The target is the type II traffic warden ATPase from Escherichia coli.

Target sequence: MLAPADQPPDDILDYVVVNTDKTGQIHVRVVEGKKHLRAVQDYLTRLCSRYPGKVSPFEFTTLDVIARLRQETVISGVENGINPVQQKMLGYISHAATLSASDLHITPGRDSTDFTYLEARVHGELELLDIVRKDEGLELLGATYSGMTDVIKGTQFDPGVPQDARLAERFLKLAGLFGARYSHYPCVGGLYAVLRLIKDDSQPYTDIQYAGVSP

Starting minibinder sequence: SRERLEEVMRRIDQSLLQLGLLLIFSVTSIAVMVFESEDMRVAVRLRENEDGSFSYVIHIKVKGNDEESMRRVEEVIEAVVRVLREAYRELRQ

In silico complex, binder last:
Amino acid sequence: MLAPADQPPDDILDYVVVNTDKTGQIHVRVVEGKKHLRAVQDYLTRLCSRYPGKVSPFEFTTLDVIARLRQETVISGVENGINPVQQKMLGYISHAATLSASDLHITPGRDSTDFTYLEARVHGELELLDIVRKDEGLELLGATYSGMTDVIKGTQFDPGVPQDARLAERFLKLAGLFGARYSHYPCVGGLYAVLRLIKDDSQPYTDIQYAGVSP
Amino acid sequence: SRERLEEVMRRIDQSLLQLGLLLIFSVTSIAVMVFESEDMRVAVRLRENEDGSFSYVIHIKVKGNDEESMRRVEEVIEAVVRVLREAYRELRQ
């Protein structure tokens, strides 16, 4: 891993991604249309001077590829033991926590449709977070119950009966919550699930909402 | 269009990363992004209107209420709004 001083400077973070592989080889991707910028050239020259023989030939690419690669790197902090479905659920929980929601409601098959509604209760009113397919909603809930709660290993998610559990501590820490309690019950056409969120009051926060229309 | 929305979301991510905010979650279907730094969490929600403008909501939970904290909040809001104004301007060309 590169020293902090050898990371791309802030003014070119959009244009340059640098990774080190398992062998210590340094891989650089640069936006093609920005490769001639003085700040980019100065950085690349410095990098090659600091790590002679360890920098692979530069790869030239697009802004879209750089943004995706950076996004993947940012999410790495939850990668140990957390699959993509759990990661997505953690994101919904974190979003609800940011809104200071009391509950996260997840209703696969709501109104006998093929959809799942994910809604956060903020100040007593439900606010829509996402609409996904019914089967994706069931997959999210199954992954949550079986892999993100304190249930005993081998306990099965069963949408046909009421179940409840507490979110495991490592996911509480990642979501910034003091506690979270999962419960669900079957309903006509689907499943009704609620996570009751207990916020961490150990740090005071100021909540700000800003809304508008561009331009 | 879906392609335009995704591009705007990528530009917001890039702009907020320069302010020390890391994207931890996004949902393209309803244009939601959640960011985190040492001192704040930010949720951005967008909707593309028929005329190509964007309706937006920015939720910020920040540690502290002092002048420096509020300046950081203002910087985040301005960065998001700037991307949206630029995207609209580019559409009108």

Every structure and binding outcome here is a computed prediction, and none has been measured.

Step 1. Binder F25, on strand 1, rests against target G91, binder R45 grazes target L129, and binder L17 has no lasting partner. May I ask whether L17I+F25M+R45H is bad news for binding?

Prediction: Yes, it's bad news, and the starting design remains the parent sequence. The variant cannot be placed reliably on the target, so no single substitution can be blamed.

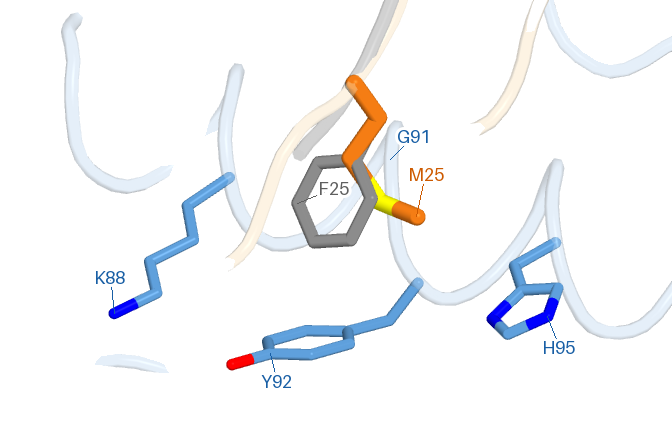
F25M is overlaid on the parent pose near target K88, G91, Y92 and H95, with the old side chain gray, the new one orange and target residues blue. Each close-up shows one of several predicted models, with close polar atoms joined by dashes; the text goes by what most predictions agree on, which may be fewer bonds.

Step 2. Binder R41, on strand 3, hydrogen-bonds to the backbone of target L174 and A175. Binder V62 pairs with target T206, and binder K63 leans on target Y205. Does R41S+V62T+K63G hurt or help binding?

Prediction: It hurts badly and is dropped. No trustworthy pose emerges. Serine may be too short to replace arginine's bonds, and glycine may loosen the end of strand 4.

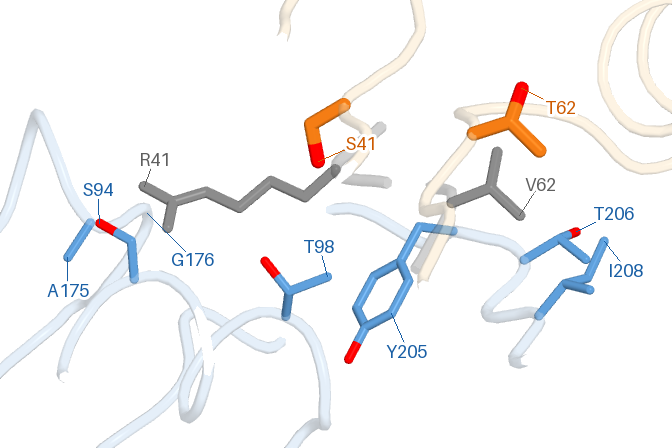
V62T and R41S are shown with target T98, A175, Y205 and T206.

Step 3. Binder Q18, on helix 1, brushes target D10, while binder F25 and K63 meet target G91 and Y205, respectively. How does Q18K+F25P+K63M change binding?

Prediction: It erodes binding, so the parent sequence stays. The pose is uncertain, but proline lacks a backbone NH and could disturb strand 1.

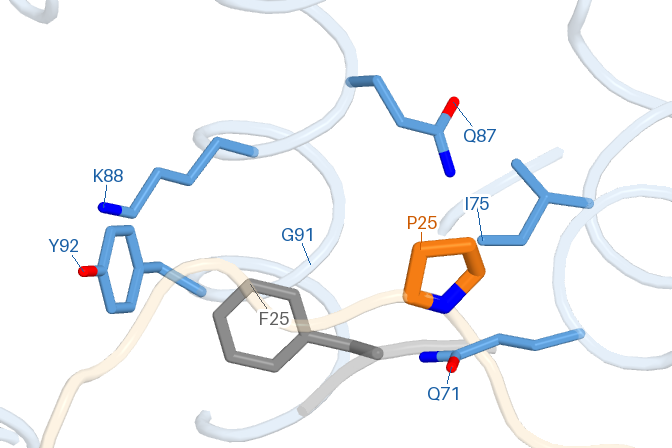
F25P is overlaid on the parent pose near target Q87, K88, G91 and Y92.

Step 4. Binder T28 sits in a loop without a regular target contact. Is T28L bad news for binding?

Prediction: No, neither good nor bad, and it is not kept. The binder shifts, but leucine finds no stable partner either.

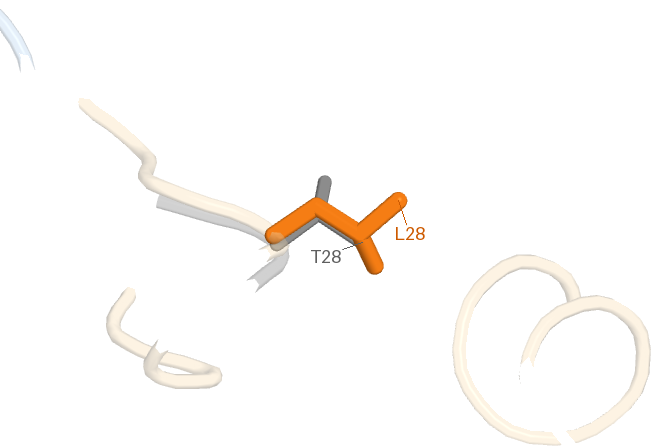
T28L is shown with the old binder overlaid on the new pose.

Step 5. Binder L84, on helix 2, only skims target S214. Does L84A hurt or help binding?

Prediction: Neither, so the parent sequence stands. Alanine still skims that serine, suggesting that bulk here adds little. The pose moves, bringing binder V27 against target G91 and binder I58 against target Y210.

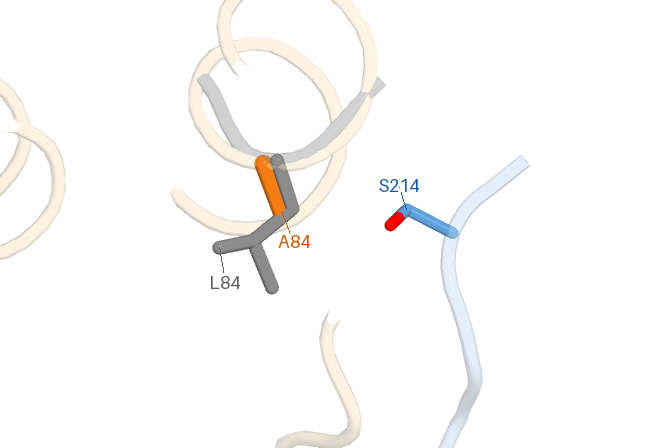
L84A appears beside target S214, with the old binder overlaid on the new pose.

Step 6. On strand 4, binder Y56 lies along target Y210 through V213 and pairs with target G212. Binder I60 pairs with target I208, and binder K63 touches target Y205. Would Y56N+I60V+K63V be bad news for binding?

Prediction: No, neither good nor bad, and it is set aside. The backbone pairing and the contact with target Y205 survive. The tyrosine's packing goes, but binder N56 adds a hydrogen bond to target G212, and a shift brings binder I58 and V81 onto target Y210, perhaps compensating.

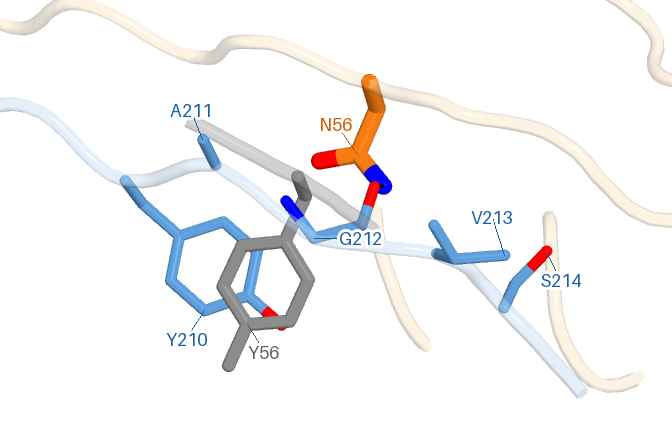
Y56N is shown with target Y210 through S214.

Step 7. Binder V27, on strand 1, has no consistent contact, and binder V32, on strand 2, just reaches target H95. Does V27K+V32Q hurt or help binding?

Prediction: It hurts and is discarded. No dependable pose shows why, though polar side chains may suit these strand positions poorly.

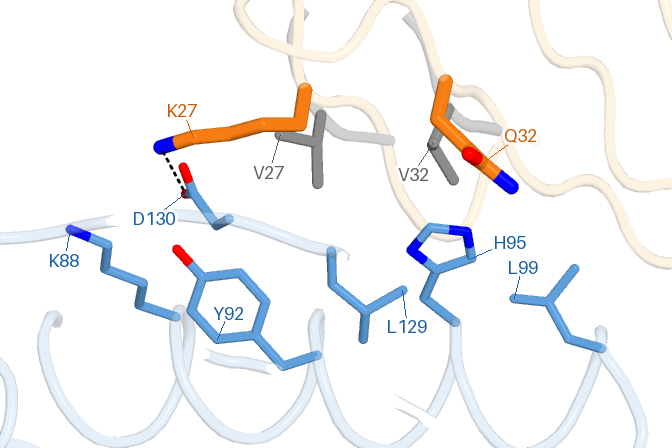
V27K and V32Q are shown with target K88, Y92, H95 and L99.

Step 8. Binder R2, on helix 1, has no regular partner, binder F25 rests on target G91, and binder V32 grazes target H95. What does R2E+F25L+V32L do to binding?

Prediction: It boosts binding, giving a new parent sequence. Binder L25 now meets target L90 and binder L32 covers target G91, while binder E2 stays free. The leucines plausibly fit this target helix better, since its glycine leaves room for a side chain, but no substitution is tested alone.

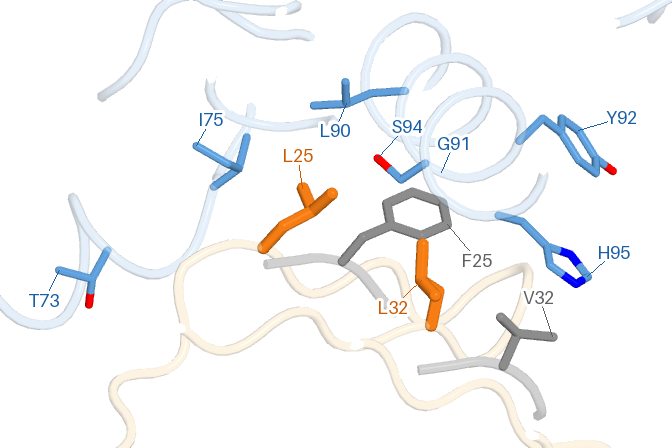
F25L and V32L are shown with target L90, G91 and H95.

Step 9. Binder V81, on helix 2, lightly touches target Y210. How does V81S affect binding?

Prediction: It leaves binding about as is and is not adopted. Serine keeps the light touch, suggesting a peripheral position, although binder Y56 loses contact with target A211.

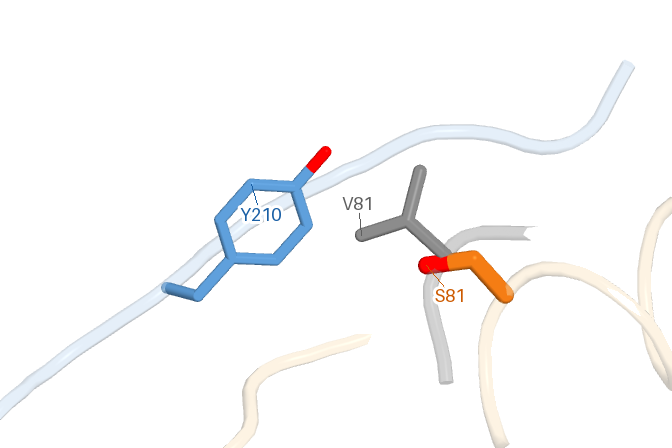
V81S is shown beside target Y210.

Step 10. Binder E6, on helix 1, makes no lasting target contact. May I ask whether E6R is bad news for binding?

Prediction: No, it's good news, and E6R joins the parent sequence. Arginine only brushes target K22, while binder H59 gains packing against target H95. Such a faint touch between two positive residues does not explain the gain.

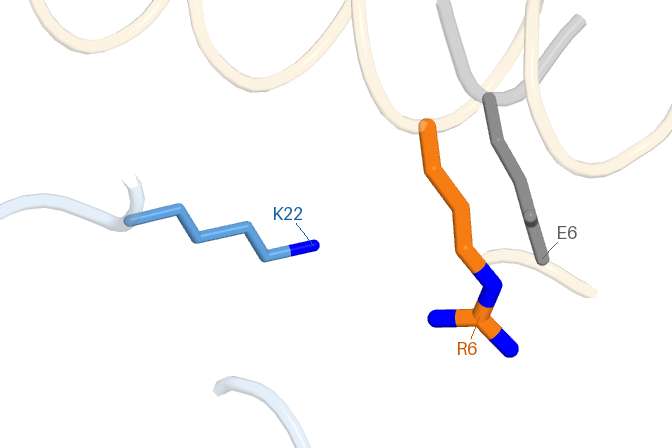
E6R is shown beside target K22.

Step 11. Binder V27 now sits against target Q87 and K88, and binder I77, on helix 2, against target Y210. Does V27W+I77F hurt or help binding?

Prediction: It hurts greatly and is dropped. Binder W27 reaches target V74 and G91, and binder F77 stays on target Y210. The shifted pose adds packing at target Y210 and S214, but binder I30, L32 and H59 lose their packing on target K88, G91 and H95. The larger rings may pry the binder's sheet away from that helix.

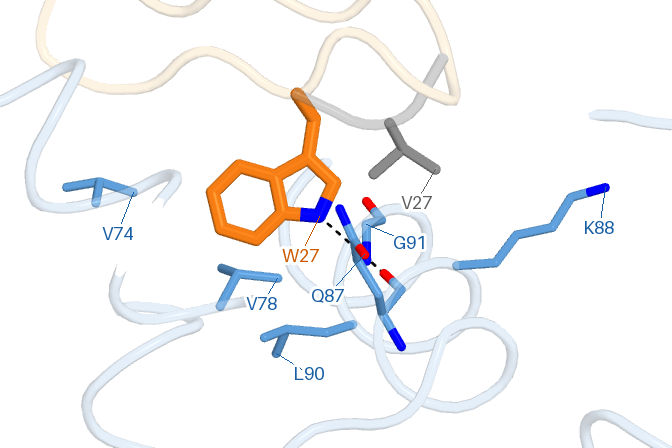
V27W is shown with target V74, Q87, K88 and G91.

Step 12. Binder L17, on helix 1, lacks a consistent target partner. How does L17Y change binding?

Prediction: It erodes binding sharply, so the parent sequence stays. Tyrosine grazes target L69, binder K61 gains a hydrogen bond to target S100, and binder R45 loses its packing against target H95. These small changes hardly account for so large a drop.

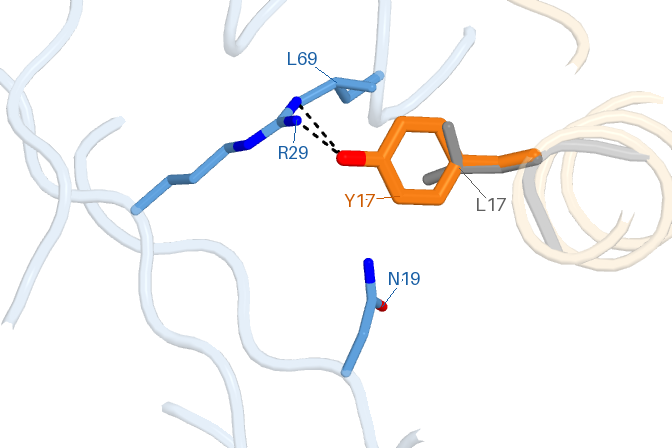
L17Y appears near target N19, R29 and L69, with the old binder overlaid on the new pose.

Step 13. Binder H59, on strand 4, hydrogen-bonds to target H95 and Q209 and presses against both and target L99. Binder M33, on strand 2, has no regular contact. Is M33L+H59N bad news for binding?

Prediction: No, it's good news, and both substitutions are carried forward. Binder N59 keeps the bond to target H95 and the packing with target L99 and Q209. Binder L33 stays off the interface, and binder E75 now meets target M1. A compact amide may fit better, or leucine may steady the fold.

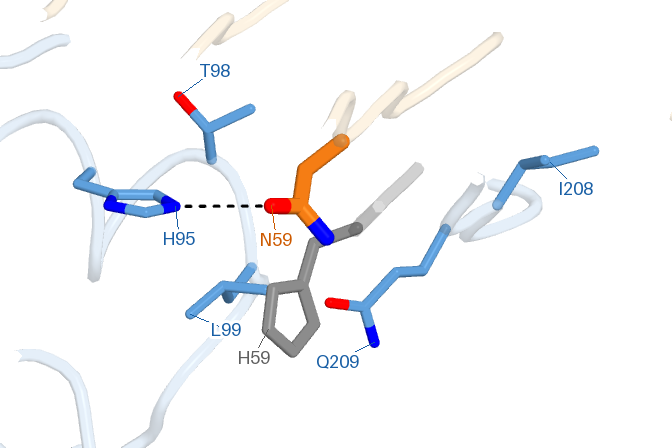
H59N is shown with target H95, L99 and Q209.

Step 14. Binder loop residue T28 still has no stable target partner. Does T28L hurt or help binding in this parent sequence?

Prediction: It hurts severely and is rejected. The binder has no reliable placement, so contacts offer no explanation. The same substitution is neutral in step 4, suggesting that its effect depends on the surrounding sequence.

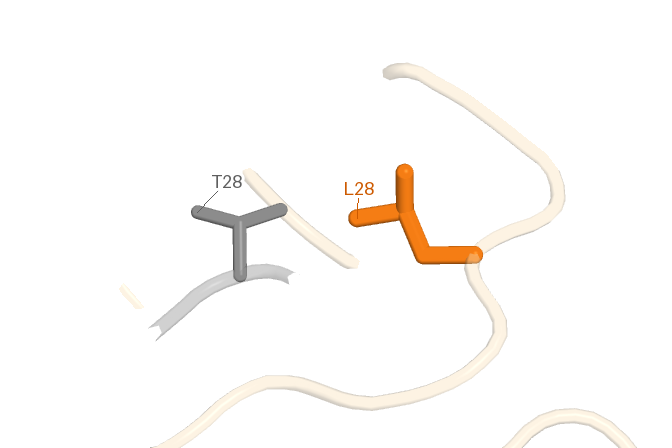
T28L is shown with the variant overlaid on the parent pose.

Step 15. Binder L91, on helix 2, has no lasting target contact. What does L91Y do to binding?

Prediction: It leaves binding about as is and is not kept. Tyrosine also finds no partner, probably because this position lies outside the interface.

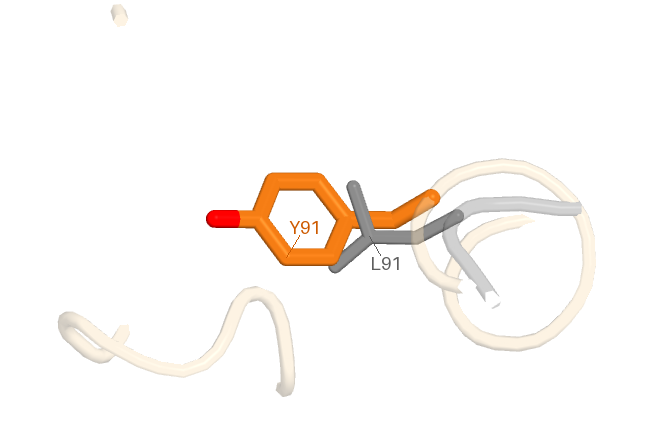
L91Y is shown with no target residue near enough to draw.

The best design carries R2E+E6R+F25L+V32L+M33L+H59N. It is predicted to bind far better than the start, with a confidently modelled interface.

Final sequence: SEERLREVMRRIDQSLLQLGLLLILSVTSIALLVFESEDMRVAVRLRENEDGSFSYVINIKVKGNDEESMRRVEEVIEAVVRVLREAYRELRQ

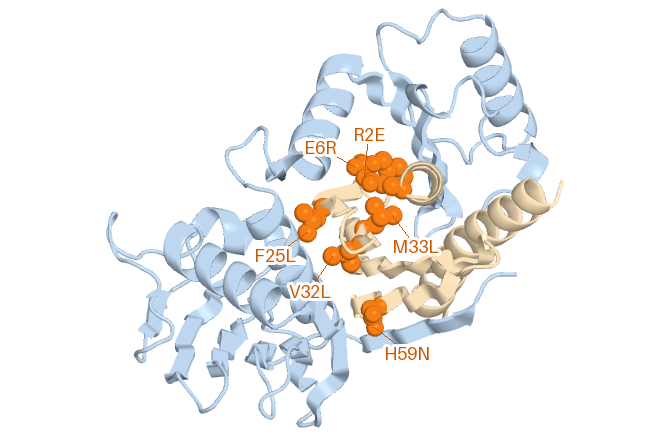
The final complex shows the target in pale blue, the binder in pale orange and the substituted side chains as orange spheres.

The predictions favor a binder whose strand 4 pairs with the target's backbone, joining binder F54, Y56, I58, I60 and V62 to target S214, G212, Y210, I208 and T206. This pairing tolerates some side-chain change at binder positions 56 and 60. Alongside it, hydrophobic binder V73 and I77 cover target I208 and Y210.

Against the target helix spanning Q87 to L99, the favored design has medium aliphatic side chains at binder positions 25, 27, 30 and 32, and a compact hydrogen-bonding one at 59. Long binder arginines at 41 and 45 reach the target backbone, and the latter forms a salt bridge with target D130. On helix 1, binder D13 bridges to target R70, binder Q18 bonds to the backbone of target V16 and V18, and arginine is preferred to glutamate at binder position 6.

The predictions discourage tyrosine at binder position 17 and, in the improved sequence, leucine at 28. On the weaker evidence of combined substitutions, they also discourage large aromatics at binder positions 27 and 77, polar residues at 27 and 32, proline at 25, and trimming the side chains at 41 and 63.